Student: The site on this target, a C1q domain-containing protein from Euteleosteomorpha, features a phenylalanine on a loop. How does our 76-residue minibinder meet it?

The target sequence: KYCSLKQPQISLMFTCPCSIEQEVDELKRENTDRPKVAFSAALGRPVGPFNTVVTLVYNNVITNIGNAYSPVTGAFTAPVRGVYYIRFTGMDNRISKRVGVSMKKNGKYHIMWAGQKNLADYQYVSNAVILELEERDVINMELDAGFRLYDDHDKHSIFSVFLLFPM

The starting binder: GDDDDDDDEEREQSYRIILYELQQILEKAGGKLTRREIKILAMHVVVFLQDAAKDGNEELYNSYYEVFVKLLKMLQ

Modelled complex:
């Protein structure tokens, strides 16, 4: 698409503004069409301990853009292939107990863990990873047997995932 | 030990909170759950059934079993 000017002495003002407008419009369209995946949810209440490993459900949803997290099942399901940032924070306030949380992919592949014996009123554990996920890959958090997490309205125990870029 | 006593009480609390949450899900959103969600919830409930049985807590076991039966009926 060409921008032609009949008056050359003003061509600097018309150095093809319709071409620039086309580029701006395309950039806006590309940004609008980008997949938007971002979630954070807090545990919302104390959980554990149990005799066995259990799946954690973070049912206090803060943000769930793209609806990739289910506060019913506790599963984050990647809606597109891409590179994702994944982080969790777990807190417990029960001195001499164990705070901890595990992350799994597709129900069986161990990704990471954080935990310790709680020595303070507000003992935090945290870990993060950047992962390439395929469409429909599932990330969930688990509570190991004998471990516990605390949460309340102050959102101490949080699970978050967002898409860095699709591939 | 004294850690075991705390564990029993805290575990009981967690069972009852999660049971209530499951019952609310079935009451309010049961018809909107996908087949995959129902299967995943059923698997979660089996874990809690096994845990309650290990504790010998018949009342809690029966309550989770009722939830499990409801989930299975939704798959049929």
């Amino acid at each position: 698409k060409y921008c032609s000017l009949k008056q050359p002495q003003i061509s600097l003002m018309f150095t093809c503004p319709c071409s620039i407008e086309q580029e701006v419009d395309e950039l806006k369209r590309e940004n609008t069409d980008r997949p938007k995946v971002a979630f954070s949810a807090a545990l919302g209440r104390p959980v554990g301990p149990f005799n066995t490993v259990v799946t954690l459900v973070y049912n206090n949803v803060i943000t769930n853009i793209g609806n990739a997290y289910s506060p019913v099942t506790g599963a984050f399901t990647a809606p597109v292939r891409g590179v994702y940032y994944i982080r969790f924070t777990g807190m417990d306030n029960r001195i001499s107990k164990r705070v901890g949380v595990s992350m799994k992919k597709n129900g069986k592949y161990h990704i990471m863990w954080a935990g310790q014996k709680n020595l303070a009123d507000y003992q935090y554990v945290s870990n993060a990873v950047i992962l390439e996920l395929e469409e429909r890959d599932v990330i969930n958090m688990e509570l190991d047997a004998g471990f516990r997490l605390y949460d309340d309205h102050d959102k101490h125990s949080i699970f978050s995932v967002f898409l860095l870029f699709p591939m | 030990g004294d850690d075991d006593d705390d564990d029993d009480e805290e575990r009981e609390q967690s069972y009852r909170i999660i049971l209530y949450e499951l019952q609310q899900i079935l009451e309010k959103a049961g018809g909107k759950l996908t087949r995959r969600e129902i299967k995943i919830l059923a698997m979660h409930v089996v874990v809690f059934l096994q845990d309650a049985a290990k504790d010998g807590n018949e009342e809690l076991y029966n309550s989770y079993y009722e939830v499990f039966v409801k989930l299975l009926k939704m798959l049929q």

Tutor: Two binder helices gather around that residue, Phe50. The first also reaches the target's Arg45, Arg94 and Arg148, and the second lies along its Asn51, Thr52, Val72 and Thr73. All structures and binding effects here come from computation, not measurement. Each step edits the binder and is compared with the baseline, the best design so far.

Student: What happens with aspartate 2 to alanine, aspartate 7 to serine, glutamate 10 to alanine and aspartate 51 to alanine?

Tutor: The design ranks far worse, with no reliable placement on the target. Asp2 has no steady partner, but Asp7 and Glu10 both pair with the target's Arg148, Glu10 also with Arg94, and Asp51 hydrogen-bonds to its Asn51 and Thr52. With all four acids removed together, none can be singled out.

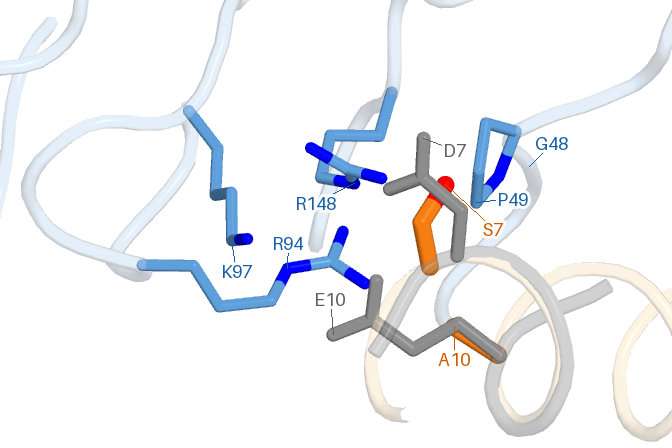
Glutamate 10 to alanine and aspartate 7 to serine, overlaid on the earlier pose near Arg94 and Arg148, with old side chains gray, new ones orange and target residues blue. These views use one predicted model apiece and draw its polar contacts as dashes; some don't hold up in repeat predictions, and the text doesn't count them.

Student: And glutamate 10 to asparagine alone?

Tutor: That is expected to reduce affinity sharply, and the binding mode becomes uncertain. Asparagine is polar but neutral, so it cannot replace the salt bridges to the target's Arg94 and Arg148. The negative charge probably matters here.

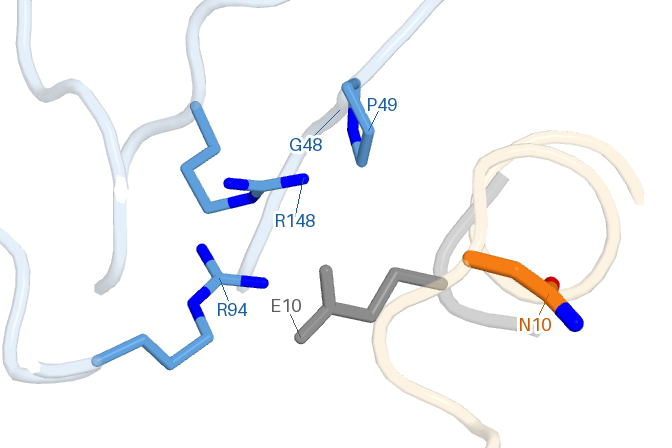
Glutamate 10 to asparagine, overlaid on the earlier pose beside Arg94 and Arg148.

Student: What about aspartate 3 to glutamate, arginine 11 to tryptophan and leucine 41 to phenylalanine?

Tutor: The set is predicted to be very harmful, leaving no dependable pose. In the baseline, Asp3 grazes the target's Lys97, Arg11 lies along Pro49, Phe50 and Asn51, and Leu41 touches Val72. Either new aromatic ring might crowd its site, though their effects can't be separated.

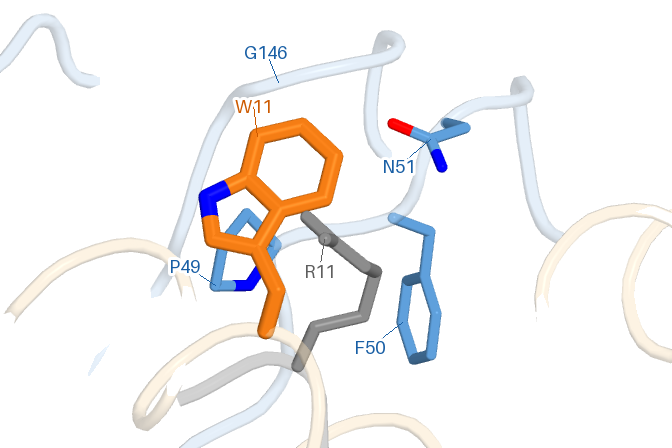
Arginine 11 to tryptophan, near the target's Pro49, Phe50 and Asn51.

Student: Suppose we combine aspartate 51 to asparagine, lysine 54 to serine and aspartate 55 to asparagine.

Tutor: The modelled interaction gets much weaker, and no convincing complex emerges. All three original residues on the second helix meet the target's Asn51, the aspartates through hydrogen bonds. Altering them together may unsettle that polar cluster.

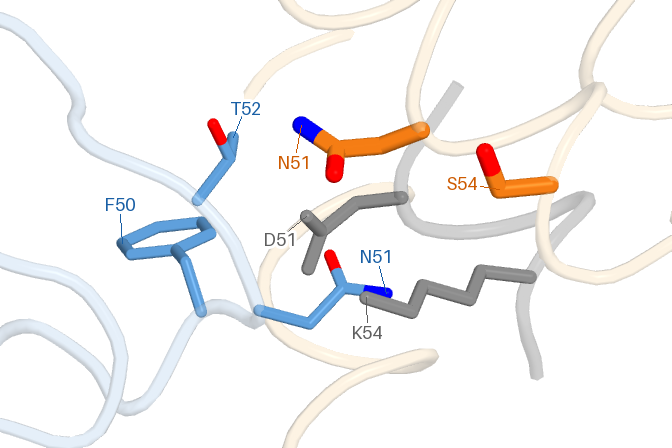
Aspartate 51 to asparagine and lysine 54 to serine, by the target's Asn51 and Thr52.

Student: How does arginine 11 to leucine fare?

Tutor: It ranks worse. Leucine touches the same Pro49, Phe50 and Asn51 of the target, but contacts shift elsewhere. The binder's Ser14 gains a hydrogen bond to the Pro49 backbone, while its Glu21 loses one to Asn59 and its Asp51 leaves Phe50. Arginine's longer chain may seat the helices better.

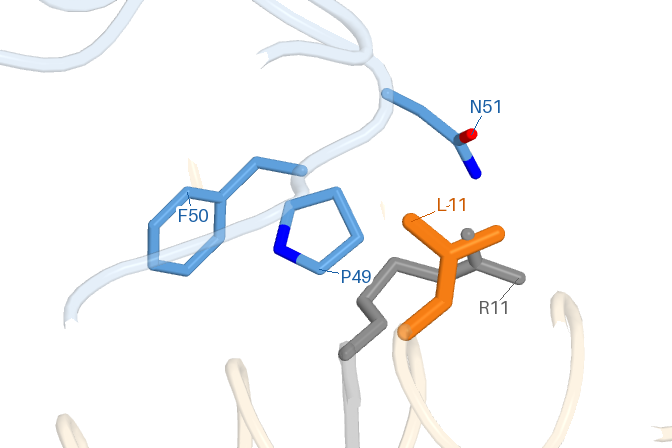
Arginine 11 to leucine, against the target's Pro49, Phe50 and Asn51.

Student: And glutamate 10 to aspartate?

Tutor: This edit is expected to enhance affinity, and Asp10 enters the baseline. Both salt bridges survive, while close contact moves from the target's Arg94 to Arg148. The binder's Asp3 also gains a backbone hydrogen bond to Lys97. Aspartate is as short as asparagine but charged, so a less flexible acid seems to suit this arginine pair.

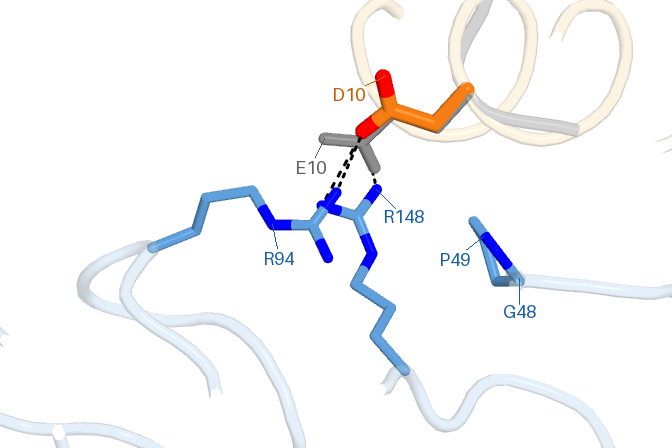
Glutamate 10 to aspartate, beside the target's Arg94 and Arg148.

Student: From there, what about aspartate 10 to asparagine, arginine 11 to phenylalanine and glutamate 21 to aspartate?

Tutor: The result ranks far worse. Asn10 loses both salt bridges and only brushes the target's Pro49 and Arg148. Phe11 keeps arginine's partners, and Asp21 still pairs with Arg45 but misses Asn59. The lost charge fits the earlier asparagine result, although the other edits may contribute.

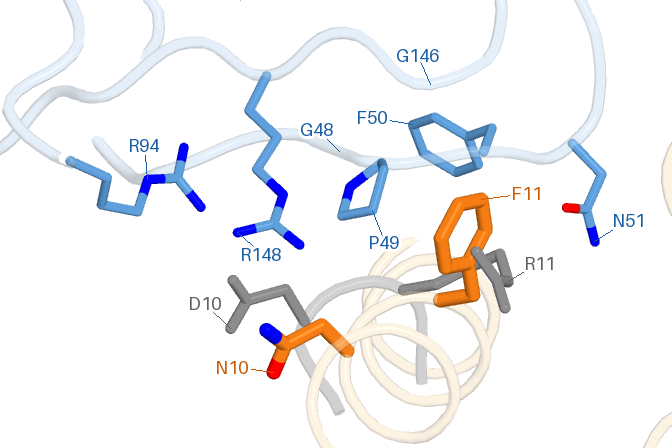
Arginine 11 to phenylalanine and aspartate 10 to asparagine, near the target's Phe50, Arg94 and Arg148.

Student: What does isoleucine 40 to threonine do?

Tutor: It is predicted to be very harmful, and the binder's placement becomes unreliable. Ile40, on the second helix, rests against the target's Thr73. Threonine is also branched, but smaller and more polar, so it probably offers too little nonpolar surface.

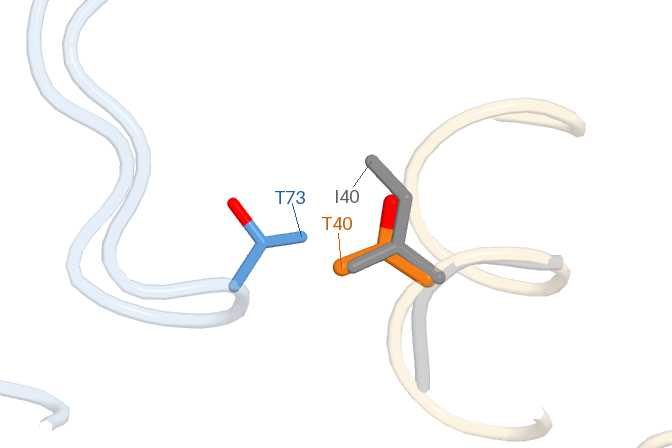
Isoleucine 40 to threonine, overlaid on the earlier pose next to Thr73.

Student: Consider arginine 36 to leucine, glutamate 37 to aspartate, phenylalanine 48 to isoleucine and aspartate 51 to leucine.

Tutor: Predicted affinity falls steeply, without a trustworthy pose. Arg36 only skims the target, but Glu37 touches its Thr73, and Phe48 meets its Phe50 and Val54. Leucine also cannot make Asp51's side-chain hydrogen bonds. Several losses could be adding up.

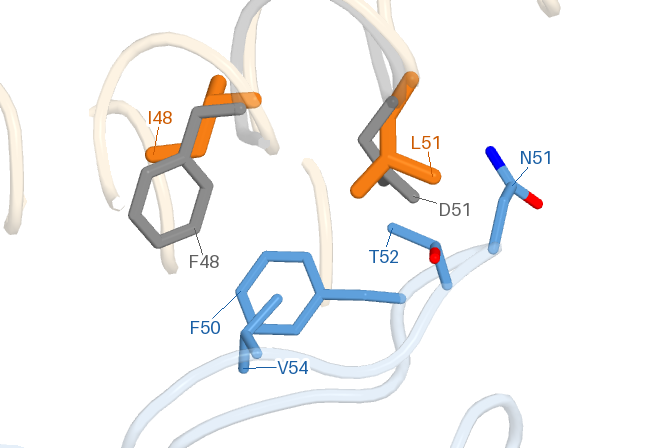
Aspartate 51 to leucine and phenylalanine 48 to isoleucine, overlaid on the earlier pose near Phe50, Thr52 and Val54.

Student: Where does glutamate 21 to tryptophan lead?

Tutor: The modelled interaction gets weaker. Tryptophan spreads over the target's Val57, Asn59 and Val72, but gives up the salt bridge to Arg45 and the hydrogen bond to Asn59. The added surface apparently doesn't repay those polar links.

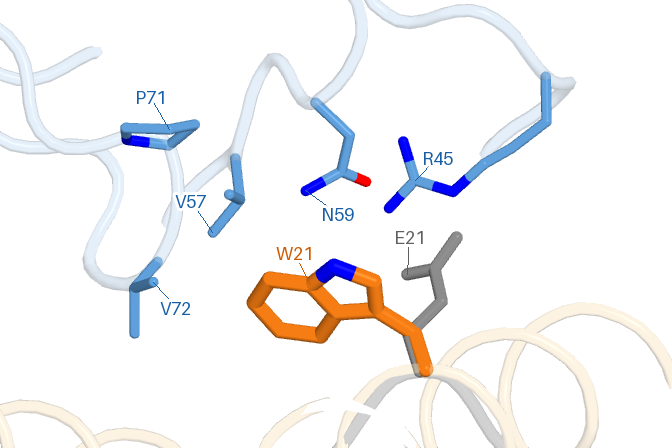
Glutamate 21 to tryptophan, among the target's Arg45, Val57, Asn59 and Val72.

Student: What of aspartate 3 to alanine, leucine 33 to tyrosine, isoleucine 40 to tryptophan and aspartate 51 to alanine?

Tutor: Together they rank far worse, and how the proteins meet is left unclear. The alanines remove Asp3's salt bridge to the target's Lys97 and Asp51's side-chain hydrogen bonds. Large rings replace the aliphatic residues touching its Val72 and Thr73. Lost bonds or crowding could be responsible.

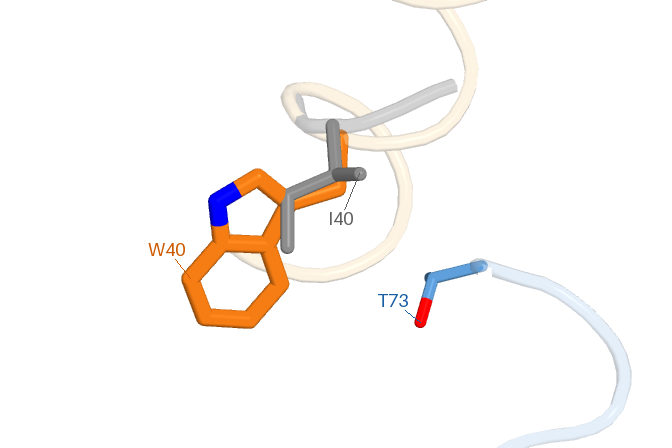
Isoleucine 40 to tryptophan, overlaid on the earlier pose at Thr73.

Student: And aspartate 2 to isoleucine, aspartate 7 to glutamine and glutamate 21 to aspartate?

Tutor: These are expected to reduce affinity greatly. Position 2 has no steady contact either way. Asp7 touches the target's Pro49 and pairs with Lys97 and Arg148, whereas neutral Gln7 only grazes Lys97. Asp21 again keeps Arg45 and loses Asn59, so both ends of the first helix give something up.

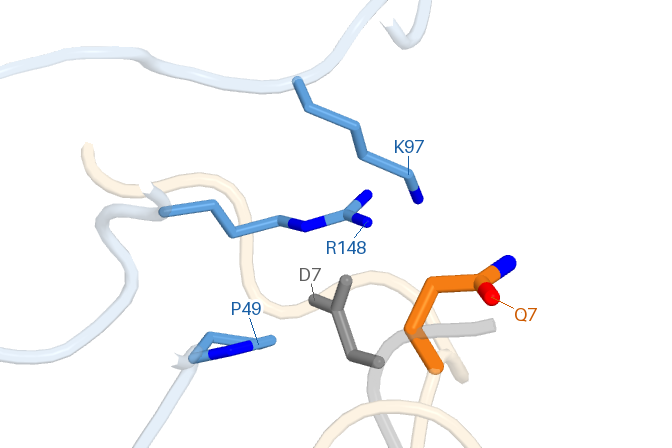
Aspartate 7 to glutamine, near the target's Pro49, Lys97 and Arg148.

Student: How about glutamine 13 to alanine, tyrosine 15 to leucine and lysine 73 to arginine?

Tutor: The trio is predicted to be helpful, and all three join the baseline. Leu15 touches the target's Phe50 as tyrosine did, positions 13 and 73 make no steady contact, and the binder's Leu33 loses touch with Val72. The contacts don't explain the gain. Alanine and leucine favor helices, which may help.

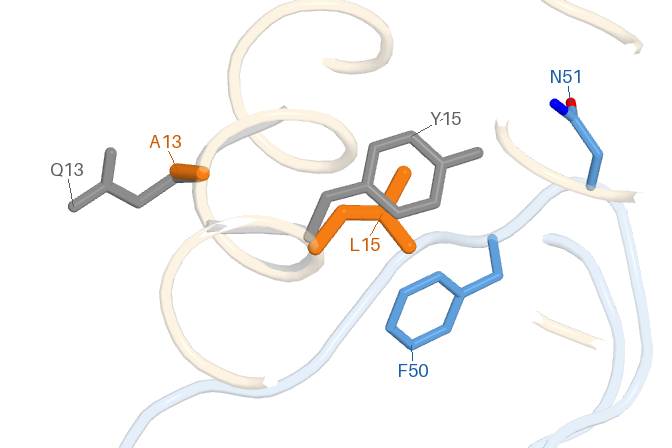
Tyrosine 15 to leucine and glutamine 13 to alanine, with the target's Phe50 and Asn51.

Student: What about arginine 36 to alanine?

Tutor: It is predicted to be harmless, ranking about the same, so the baseline keeps arginine. A faint contact with the target's Val138 disappears, and the binder's Leu33 regains Val72. This peripheral side chain seems to contribute little.

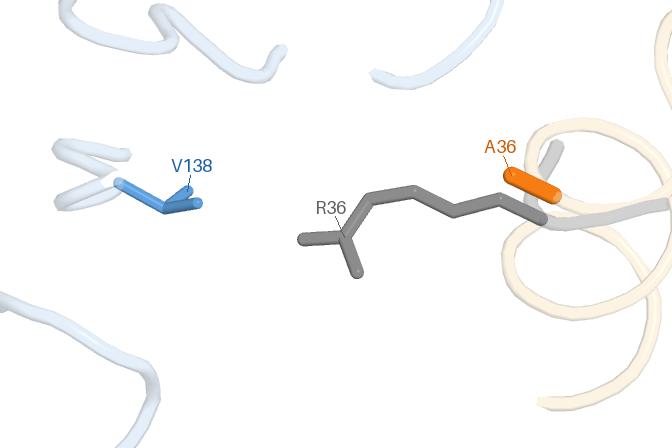
Arginine 36 to alanine, near the target's Val138.

Student: And serine 14 to glycine?

Tutor: The modelled interaction gets far weaker, with no settled pose. Ser14 hydrogen-bonds to the backbone of the target's Gly48 and touches Phe50. Glycine has no side chain for either job, and may also loosen the helix.

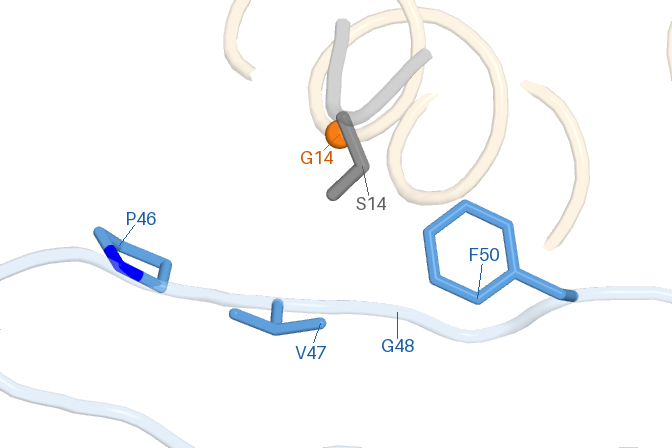
Serine 14 to glycine, beside the target's Gly48 and Phe50.

Student: What follows from leucine 41 to lysine?

Tutor: A large drop in expected affinity, and an uncertain placement. Leu41 lies against the target's Val72, a nonpolar pairing. Lysine brings a charge that is probably costly to bury there.

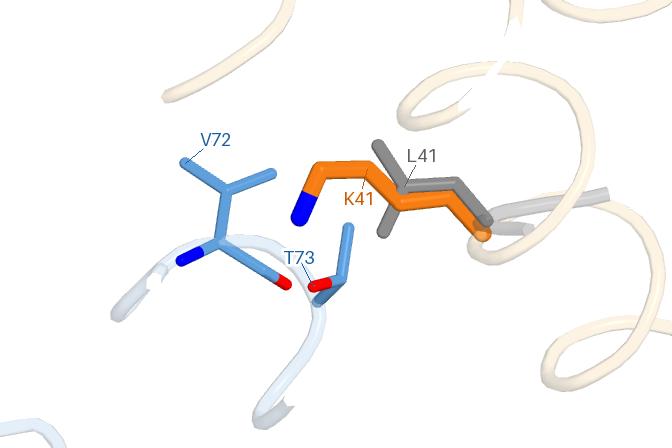
Leucine 41 to lysine, overlaid on the earlier pose by Val72 and Thr73.

Student: Take aspartate 10 to serine, serine 14 to glutamate, leucine 33 to asparagine and isoleucine 40 to methionine.

Tutor: That design ranks far worse and finds no credible pose. Ser10 lacks the charge for the target's arginines, and Glu14 may be too large beside its Gly48. The other edits alter side chains facing its Val72 and Thr73. The cause can't be narrowed to one.

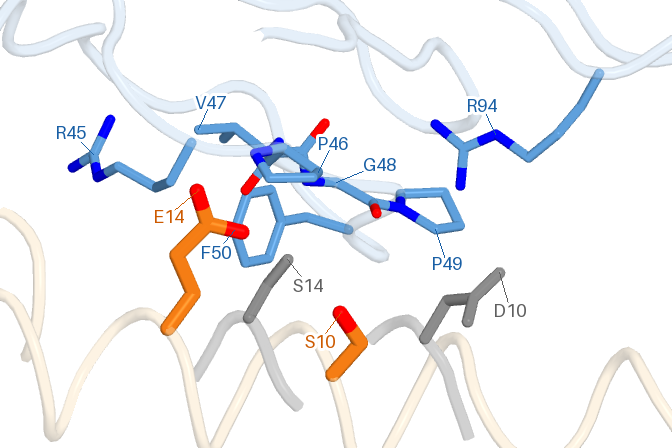
Serine 14 to glutamate and aspartate 10 to serine, overlaid on the earlier pose near Gly48, Phe50 and Arg94.

Student: And aspartate 6 to glutamate, isoleucine 17 to valine, methionine 43 to glutamate and aspartate 51 to asparagine?

Tutor: The combination is expected to enhance affinity and becomes the baseline. Asp6 only brushes the target's Arg148, whereas the longer Glu6 forms salt bridges with Arg94 and Lys97, a plausible but unisolated source of the gain. Val17 skims Arg45 as before, position 43 has no steady partner, and the binder's Ile18 leaves Phe50. The binder's new Asn51 keeps hydrogen bonds to the target's Asn51 backbone and Thr52 side chain, so charge looks dispensable there.

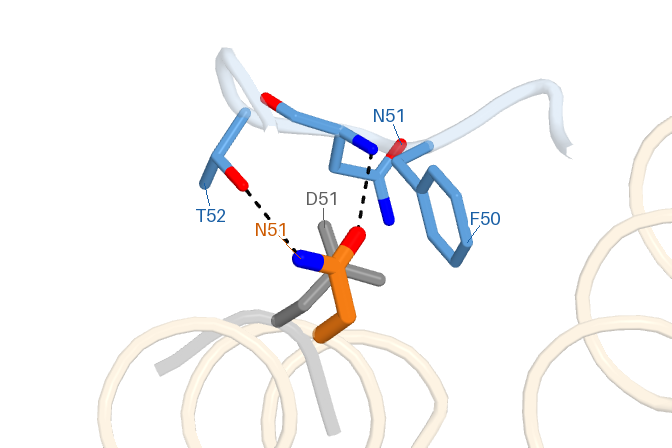
Aspartate 51 to asparagine, by the target's Phe50, Asn51 and Thr52.

Student: Which design is best overall?

Tutor: That last one, which ranks far better than the start and has a confidently predicted interface. It carries Glu6, Asp10, Ala13, Leu15, Val17, Glu43, Asn51 and Arg73.

Its sequence: GDDDDEDDEDREASLRVILYELQQILEKAGGKLTRREIKILAEHVVVFLQNAAKDGNEELYNSYYEVFVKLLRMLQ

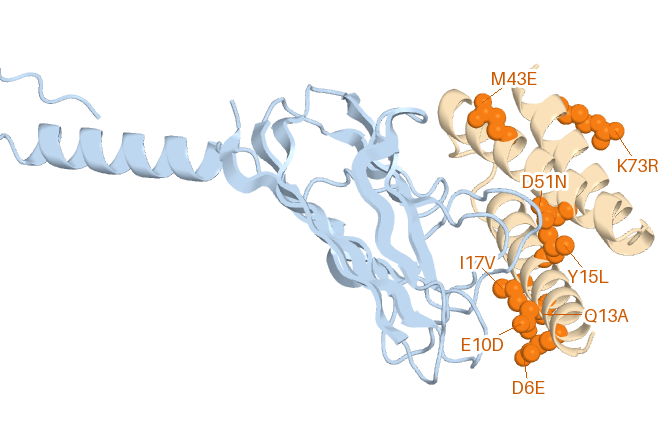
The final complex, with the target pale blue, the binder pale orange and side chains that differ from the start as orange spheres.

Student: So what does this target want from a binder?

Tutor: The predictions favor acids facing its Arg94, Lys97 and Arg148: aspartate at binder position 10 and, on evidence from combined edits, Glu6 and Asp7. Around the target's Phe50 they favor Arg11 and the small, hydrogen-bonding Ser14, with Leu15 and Phe48 alongside. Binder position 51 seems to need a hydrogen-bonding side chain, either aspartate or asparagine. Glu21 suits the target's Arg45 and Asn59, while aliphatic Ile40 and Leu41 suit its Thr73 and Val72.

They argue against neutralizing position 10, putting glycine at 14, placing threonine at 40 or lysine at 41, and trading Arg11 or Glu21 for a hydrophobic residue. Whether any of these designs really binds remains unknown.